# Designing a minibinder against a DUF2442 protein

The binder covers a mixed surface on a DUF2442 domain-containing protein from Sphingomonadaceae: aromatic and proline side chains from helices and loops, beside an acidic strand and a helical arginine.

Target sequence: MGNAPSPLSAHFDEHNLWVELIDGRTLGVPLTWFPRLLHASESDRLAFFLSRDGIHWDELDEDISVEGLLSVSLHRPFT

Starting binder, 66 residues: MPRSKEEIYEEIGRRLFNEYGIPEEDQEELIEIVLKLTPGAKESRVRDYFEAFAEQYYEAVRARAA

Folding the sequences together gives this model.
């Protein structure tokens, strides 16, 4: 598994998932990159838990790794 | 040598992106992003991401052409 910093918290706004990391960075990614989150009810979307490596939604069968988020932040696929 | 799971998922992505008419040069980057977002995921979850990214690409192209 990678050396990515652990998530401390996560929140959503209209367009993005925001993840705060233990090293002080905040990552913002579009919700449209995560179809299960995008199409979830607000209550299901908010029902996550954090692990050392990522964010997990048992009800959605969705897992997002911080390493994955950091890897894709270097890409700009729709611009 | 048997194909890796990543190679199998890459083919799935290419087939789906071809159905949407996404140019081959753009497909490689989109596939890479999807696979980075879905490490260890089962096929059904990976397909959900490929579909979502194909739809996003299509919408982005339409927005630029408008």

All structures and outcomes here are computed, and none has been tested experimentally. Each round changes the working design, the best so far. Residues are the binder's unless marked as the target's.

## Round 1: S44Q and D48Y

In helix 3, S44 grazes target R36 and D48 forms a salt bridge with it. What do larger, neutral replacements do?

The modelled interface deteriorates sharply, leaving no reliable pose. Losing the charge pair may matter, but the two substitutions cannot be separated.

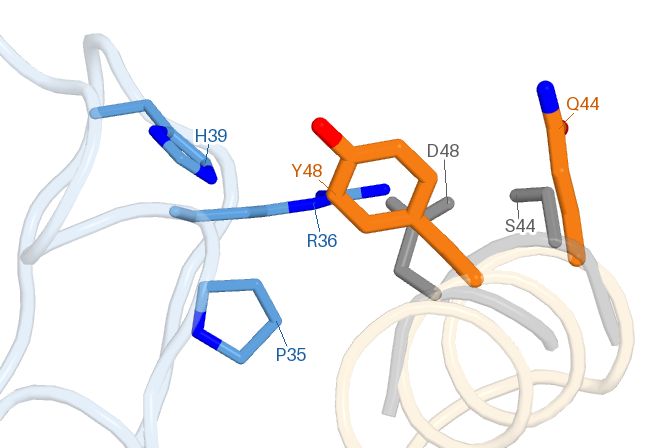
D48Y and S44Q overlaid on the earlier pose near target P35, R36 and H39, with old side chains gray, new ones orange and target residues blue. Each close-up shows one of several predicted models, with close polar atoms joined by dashes; a bond that most other predictions lack is treated as absent in the text.

## Round 2: K36A and L37W

In helix 2, K36 rests against target S71 and V72, and L37 against target W33, F34 and V72. What if one shrinks and the other grows?

Predicted affinity decreases greatly, and the binder cannot be placed with confidence. Tryptophan may overfill the leucine's space.

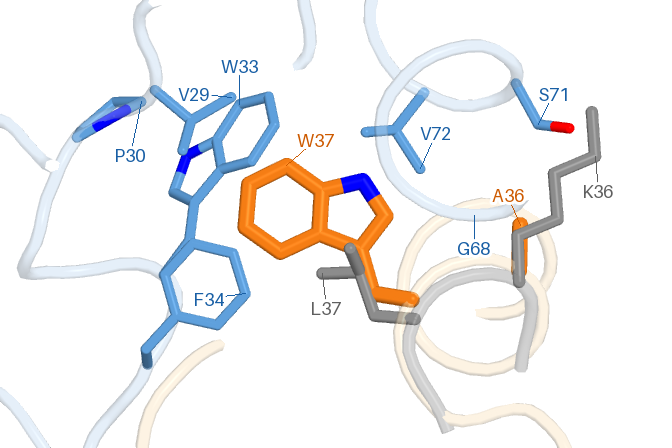
L37W and K36A overlaid on the earlier pose near target W33, F34, S71 and V72.

## Round 3: R45N and F53W

R45 pairs with target E62 but lies near the like charge of target R36. F53 contacts target W33 and F78. How do asparagine and tryptophan compare?

The modelled interface improves, and both are kept. N45 hydrogen-bonds to target E62 and the D61 backbone. W53 bonds to the target's W33 backbone and meets its V72, P77 and F78. Reduced repulsion and the indole's hydrogen-bond donor could each contribute.

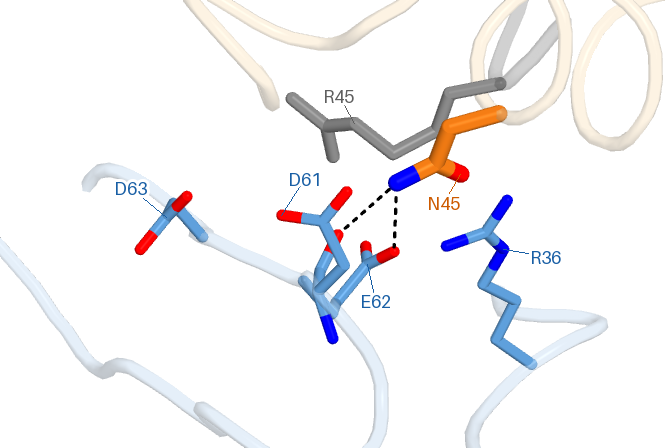
R45N beside target R36, D61, E62 and D63.

## Round 4: G40R and Q56L

Loop residue G40 has no lasting contact, while Q56 bonds to the target's T32 backbone and touches its T32 and F78. What do arginine and leucine bring?

The variant is predicted to bind better and becomes the working design. R40 forms a salt bridge with target D53, and L56 lies against target T32 and W33. Added attraction, nonpolar burial or both may outweigh the lost bond.

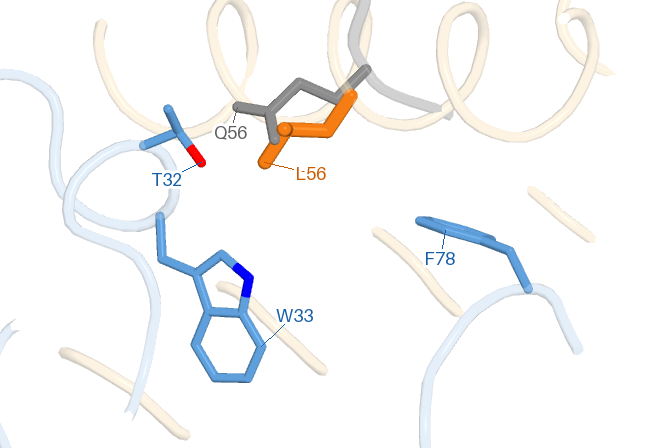
Q56L beside target T32, W33 and F78.

## Round 5: N45S and A52F

N45 now bonds to target R36 and E62, and A52 sits on target P35. What follows from shortening the first and enlarging the second?

The modelled interface deteriorates severely, with no dependable pose. Serine may fall short of its partners, or phenylalanine may crowd the proline.

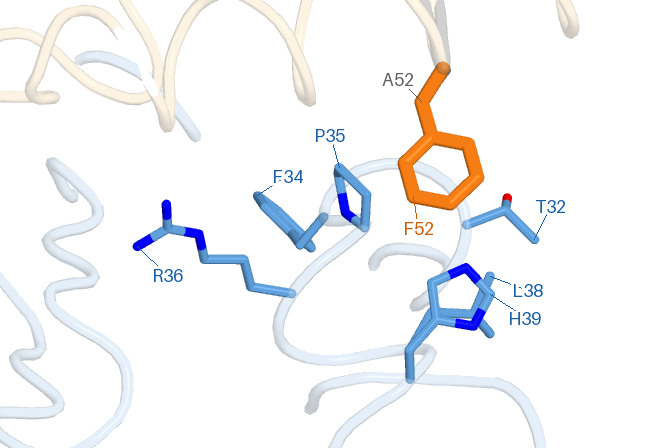
A52F overlaid on the earlier pose near target F34, P35 and R36.

## Round 6: A60E

A60, late in helix 3, touches target F78. Does a charge here matter?

Predicted affinity is essentially unchanged, so alanine stays. Glutamate makes the same contact, perhaps leaving its charge in solvent.

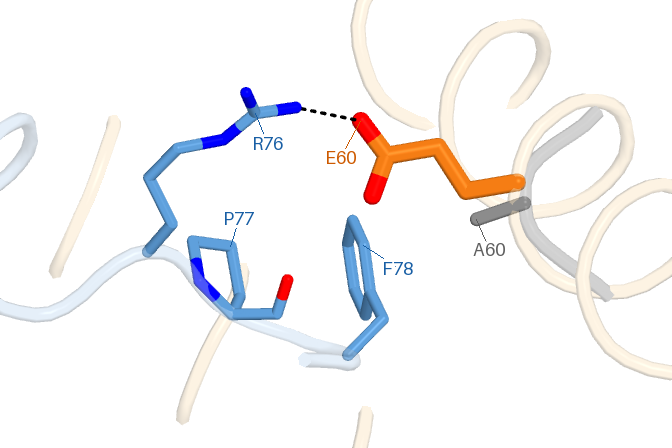
A60E beside target R76, P77 and F78.

## Round 7: E29R and S44D

E29, in helix 2, skims target P77 and F78, while S44 now bonds to target R36. What does changing their charges do?

Predicted affinity increases, and both carry forward. D44 forms a salt bridge with target R36, whereas R29 only brushes target R76, P77 and T79. The bridge is the likelier explanation, though it is not isolated.

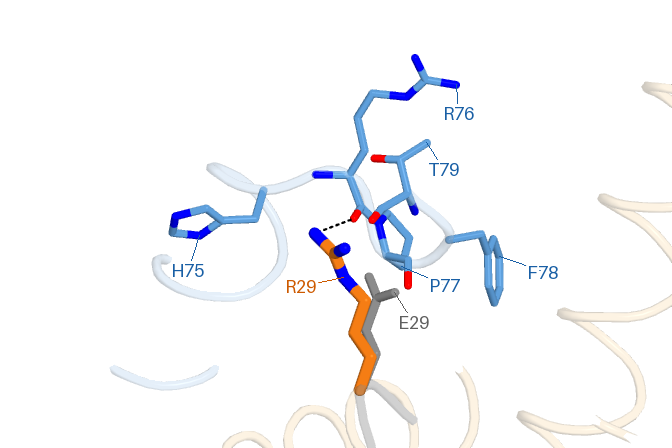
E29R near target R76, P77, F78 and T79.

## Round 8: K36S and D44W

K36 bonds to target S71, and D44 pairs with target R36. How do serine and tryptophan fare?

The variant is predicted to bind much worse. Both make only glancing contacts, and the bridge from R40 to target D53 also disappears. The lost polar interactions probably account for the drop.

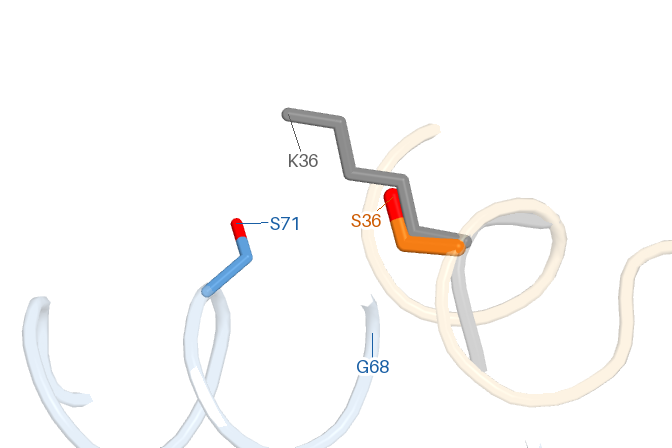
K36S beside target G68 and S71.

## Round 9: L56E and Y57G

L56 covers target T32 and W33, and Y57 leans on target F78. What happens with glutamate and glycine?

Predicted affinity decreases steeply, and no trustworthy pose emerges. Burying a charge is costly, and glycine both removes a ring and tends to weaken helices; either could be responsible.

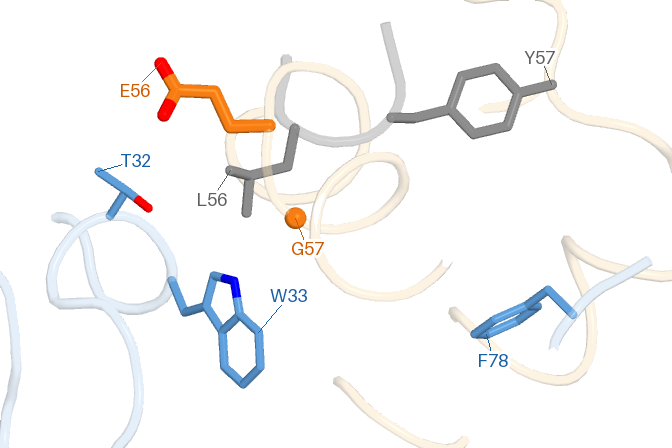
L56E and Y57G near target T32, W33 and F78.

## Round 10: I33L and T38Y

I33, in helix 2, contacts target V72 and P77. Loop residue T38 bonds to the target's D63 backbone. What do leucine and tyrosine change?

The modelled interface deteriorates. L33 retains only target V72, and Y38 turns to the target's W33 backbone and F34. L37 loses its backbone bond to target S65, and D44 its salt bridge, suggesting that the ring displaces its neighbours.

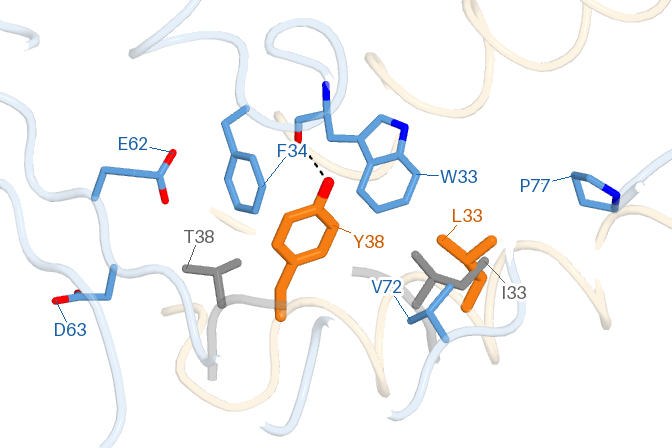
I33L and T38Y among target W33, F34, E62, D63, V72 and P77.

## Round 11: R29A and D44Q

R29 lightly touches the target's tail, and D44 bridges to target R36. What if both become neutral?

The variant is predicted to bind worse. A29 has no persistent contact, Q44 merely grazes target R36, and R40 loses its bridge. This fits a preference for acid at 44, though position 29 may contribute.

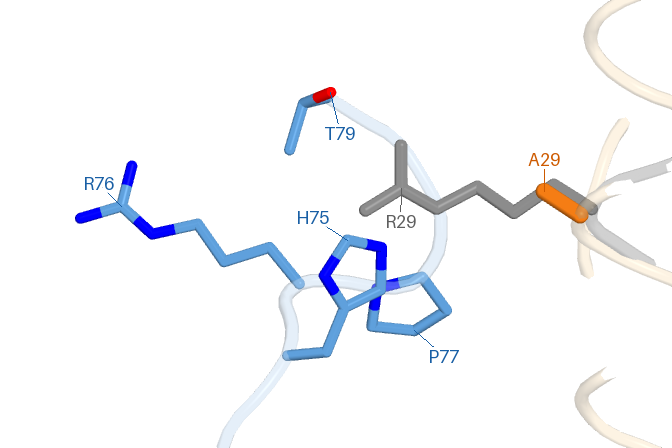
R29A near target H75, R76, P77 and T79.

## Round 12: L56M

L56 lies on target T32 and W33. How does flexible methionine compare?

The modelled interface holds about level, and leucine remains. M56 also reaches target F78, while R40 loses its bridge. Either nonpolar side chain seems adequate.

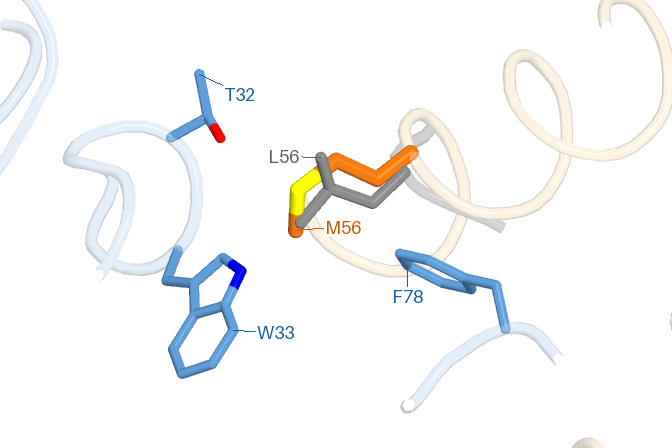
L56M beside target T32, W33 and F78.

## Round 13: D48E

D48 now touches target P35 and no longer bridges to target R36. What does an extra methylene do?

Predicted affinity increases, and E48 joins the working design. It lies along target R36 and restores the salt bridge, probably through its longer reach.

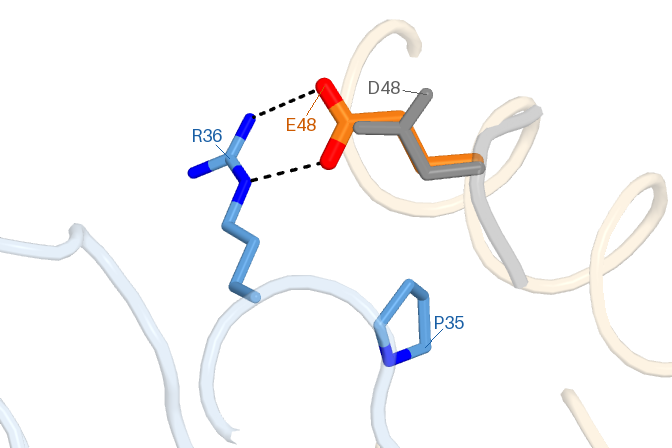
D48E beside target P35 and R36.

## Round 14: R40G and W53F

R40 now rests on target D63. W53 contacts target W33, P77 and F78 and bonds to the target's W33 backbone. What if both revert?

The modelled interface deteriorates markedly. G40 loses touch, and F53 gives up the hydrogen bond and target P77. At least one of the replaced residues appears important.

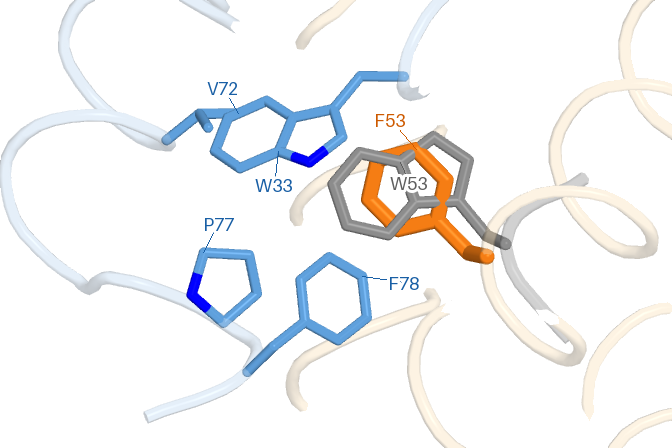
W53F among target W33, V72, P77 and F78.

## Round 15: L30A and L37F

L30, in helix 2, touches target F78. L37 nestles among target W33, F34, L69 and V72, bonding backbone to backbone with target S65. How do alanine and phenylalanine fit?

The variant is predicted to bind far worse, with no credible pose. As in round 2, a ring may be too bulky at 37, but each test includes another substitution.

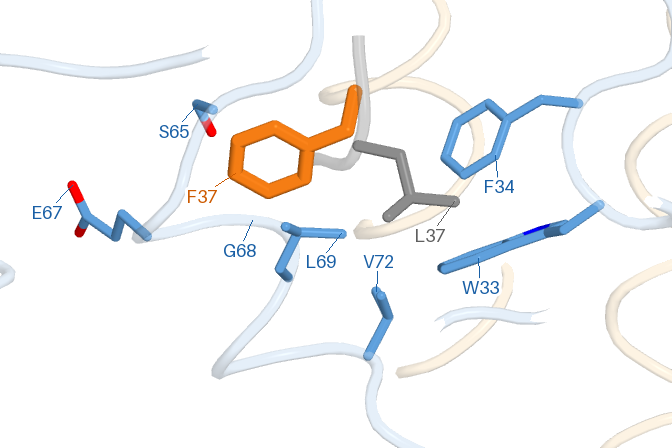
L37F near target W33, F34, S65, L69 and V72.

## Round 16: I33A

I33 sits against target V72 and P77. What does trimming it do?

The modelled interface improves, and A33 is adopted. It scarcely meets either residue, but L30 reaches target P77, T38 bonds to target E62, and R64 bonds to the target's F78 backbone. L37 loses target W33, and Y57 loses target F78. The smaller side chain may let the binder settle more favorably.

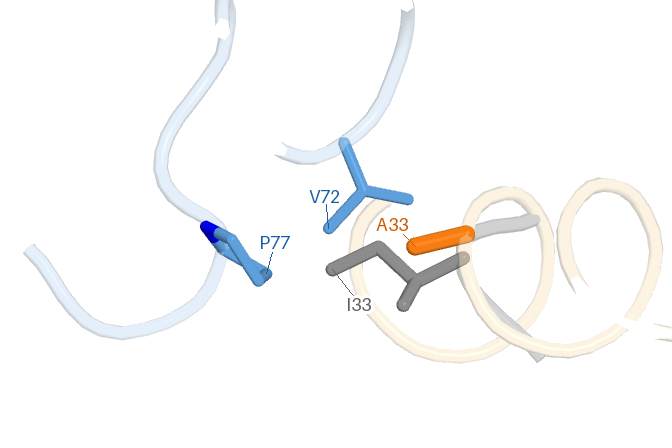
I33A beside target V72 and P77.

## Round 17: V61A

V61, in helix 3, has no stable target contact. Does alanine make a difference?

Predicted affinity stays about the same, and valine is retained. A61 is likewise out of contact, as expected away from the interface.

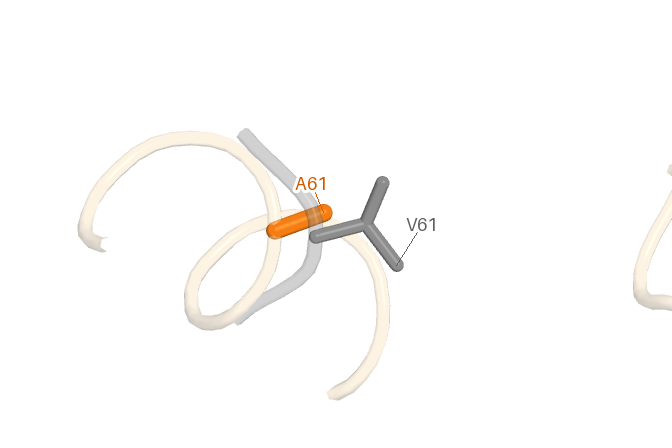
V61A, with no target residue close enough to draw.

## Round 18: G21D and T38L

Loop residue G21 has no regular target contact, while T38 bonds to target E62 and the D63 backbone. What do aspartate and leucine do?

Predicted affinity decreases. D21 stays out of contact, and L38 only skims target D63 and I64. Losing threonine's hydroxyl is the likely cause, although replacing a loop glycine could affect the fold.

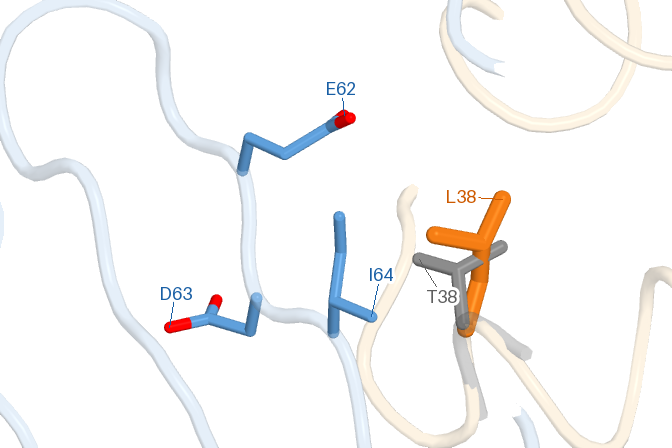
T38L beside target E62, D63 and I64.

## The resulting design

The best design comes from round 16 and carries E29R, I33A, G40R, S44D, R45N, D48E, F53W and Q56L. It is predicted to bind far better than the start, with a confidently modelled interface.

Final sequence: MPRSKEEIYEEIGRRLFNEYGIPEEDQERLIEAVLKLTPRAKEDNVREYFEAWAELYYEAVRARAA

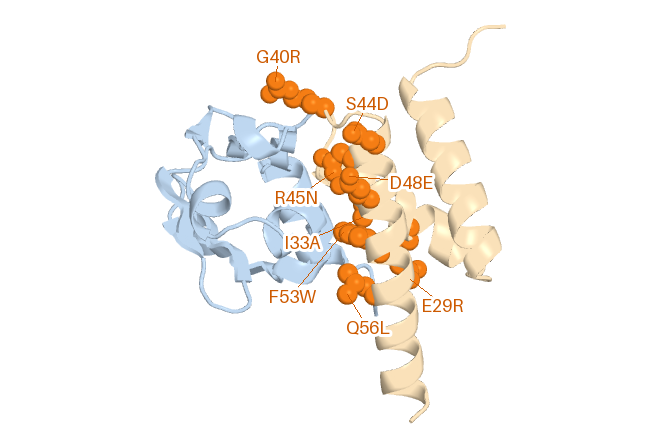
The final complex, with the target pale blue, the binder pale orange and side chains that differ from the start as orange spheres.

## What this target wants

The predictions favor closely fitted nonpolar side chains: L37 against target F34, L69 and V72, and L30, W53 and leucine or methionine at 56 around target W33, P77 and F78. Y49 and A52 cover target P35, and alanine suits position 33 better than isoleucine.

Alongside, they favor acidic D44 and the longer E48 facing target R36, with neutral N45 linking target R36 and E62. The target's acidic strand takes hydrogen bonds from T38 and salt bridges from R40 and K42.

They argue against rings at 37 or 52, bulk at 38, removing the acids at 44 or 48, and charge at 56 or glycine at 57. These cautions come from paired substitutions, so individual blame remains uncertain.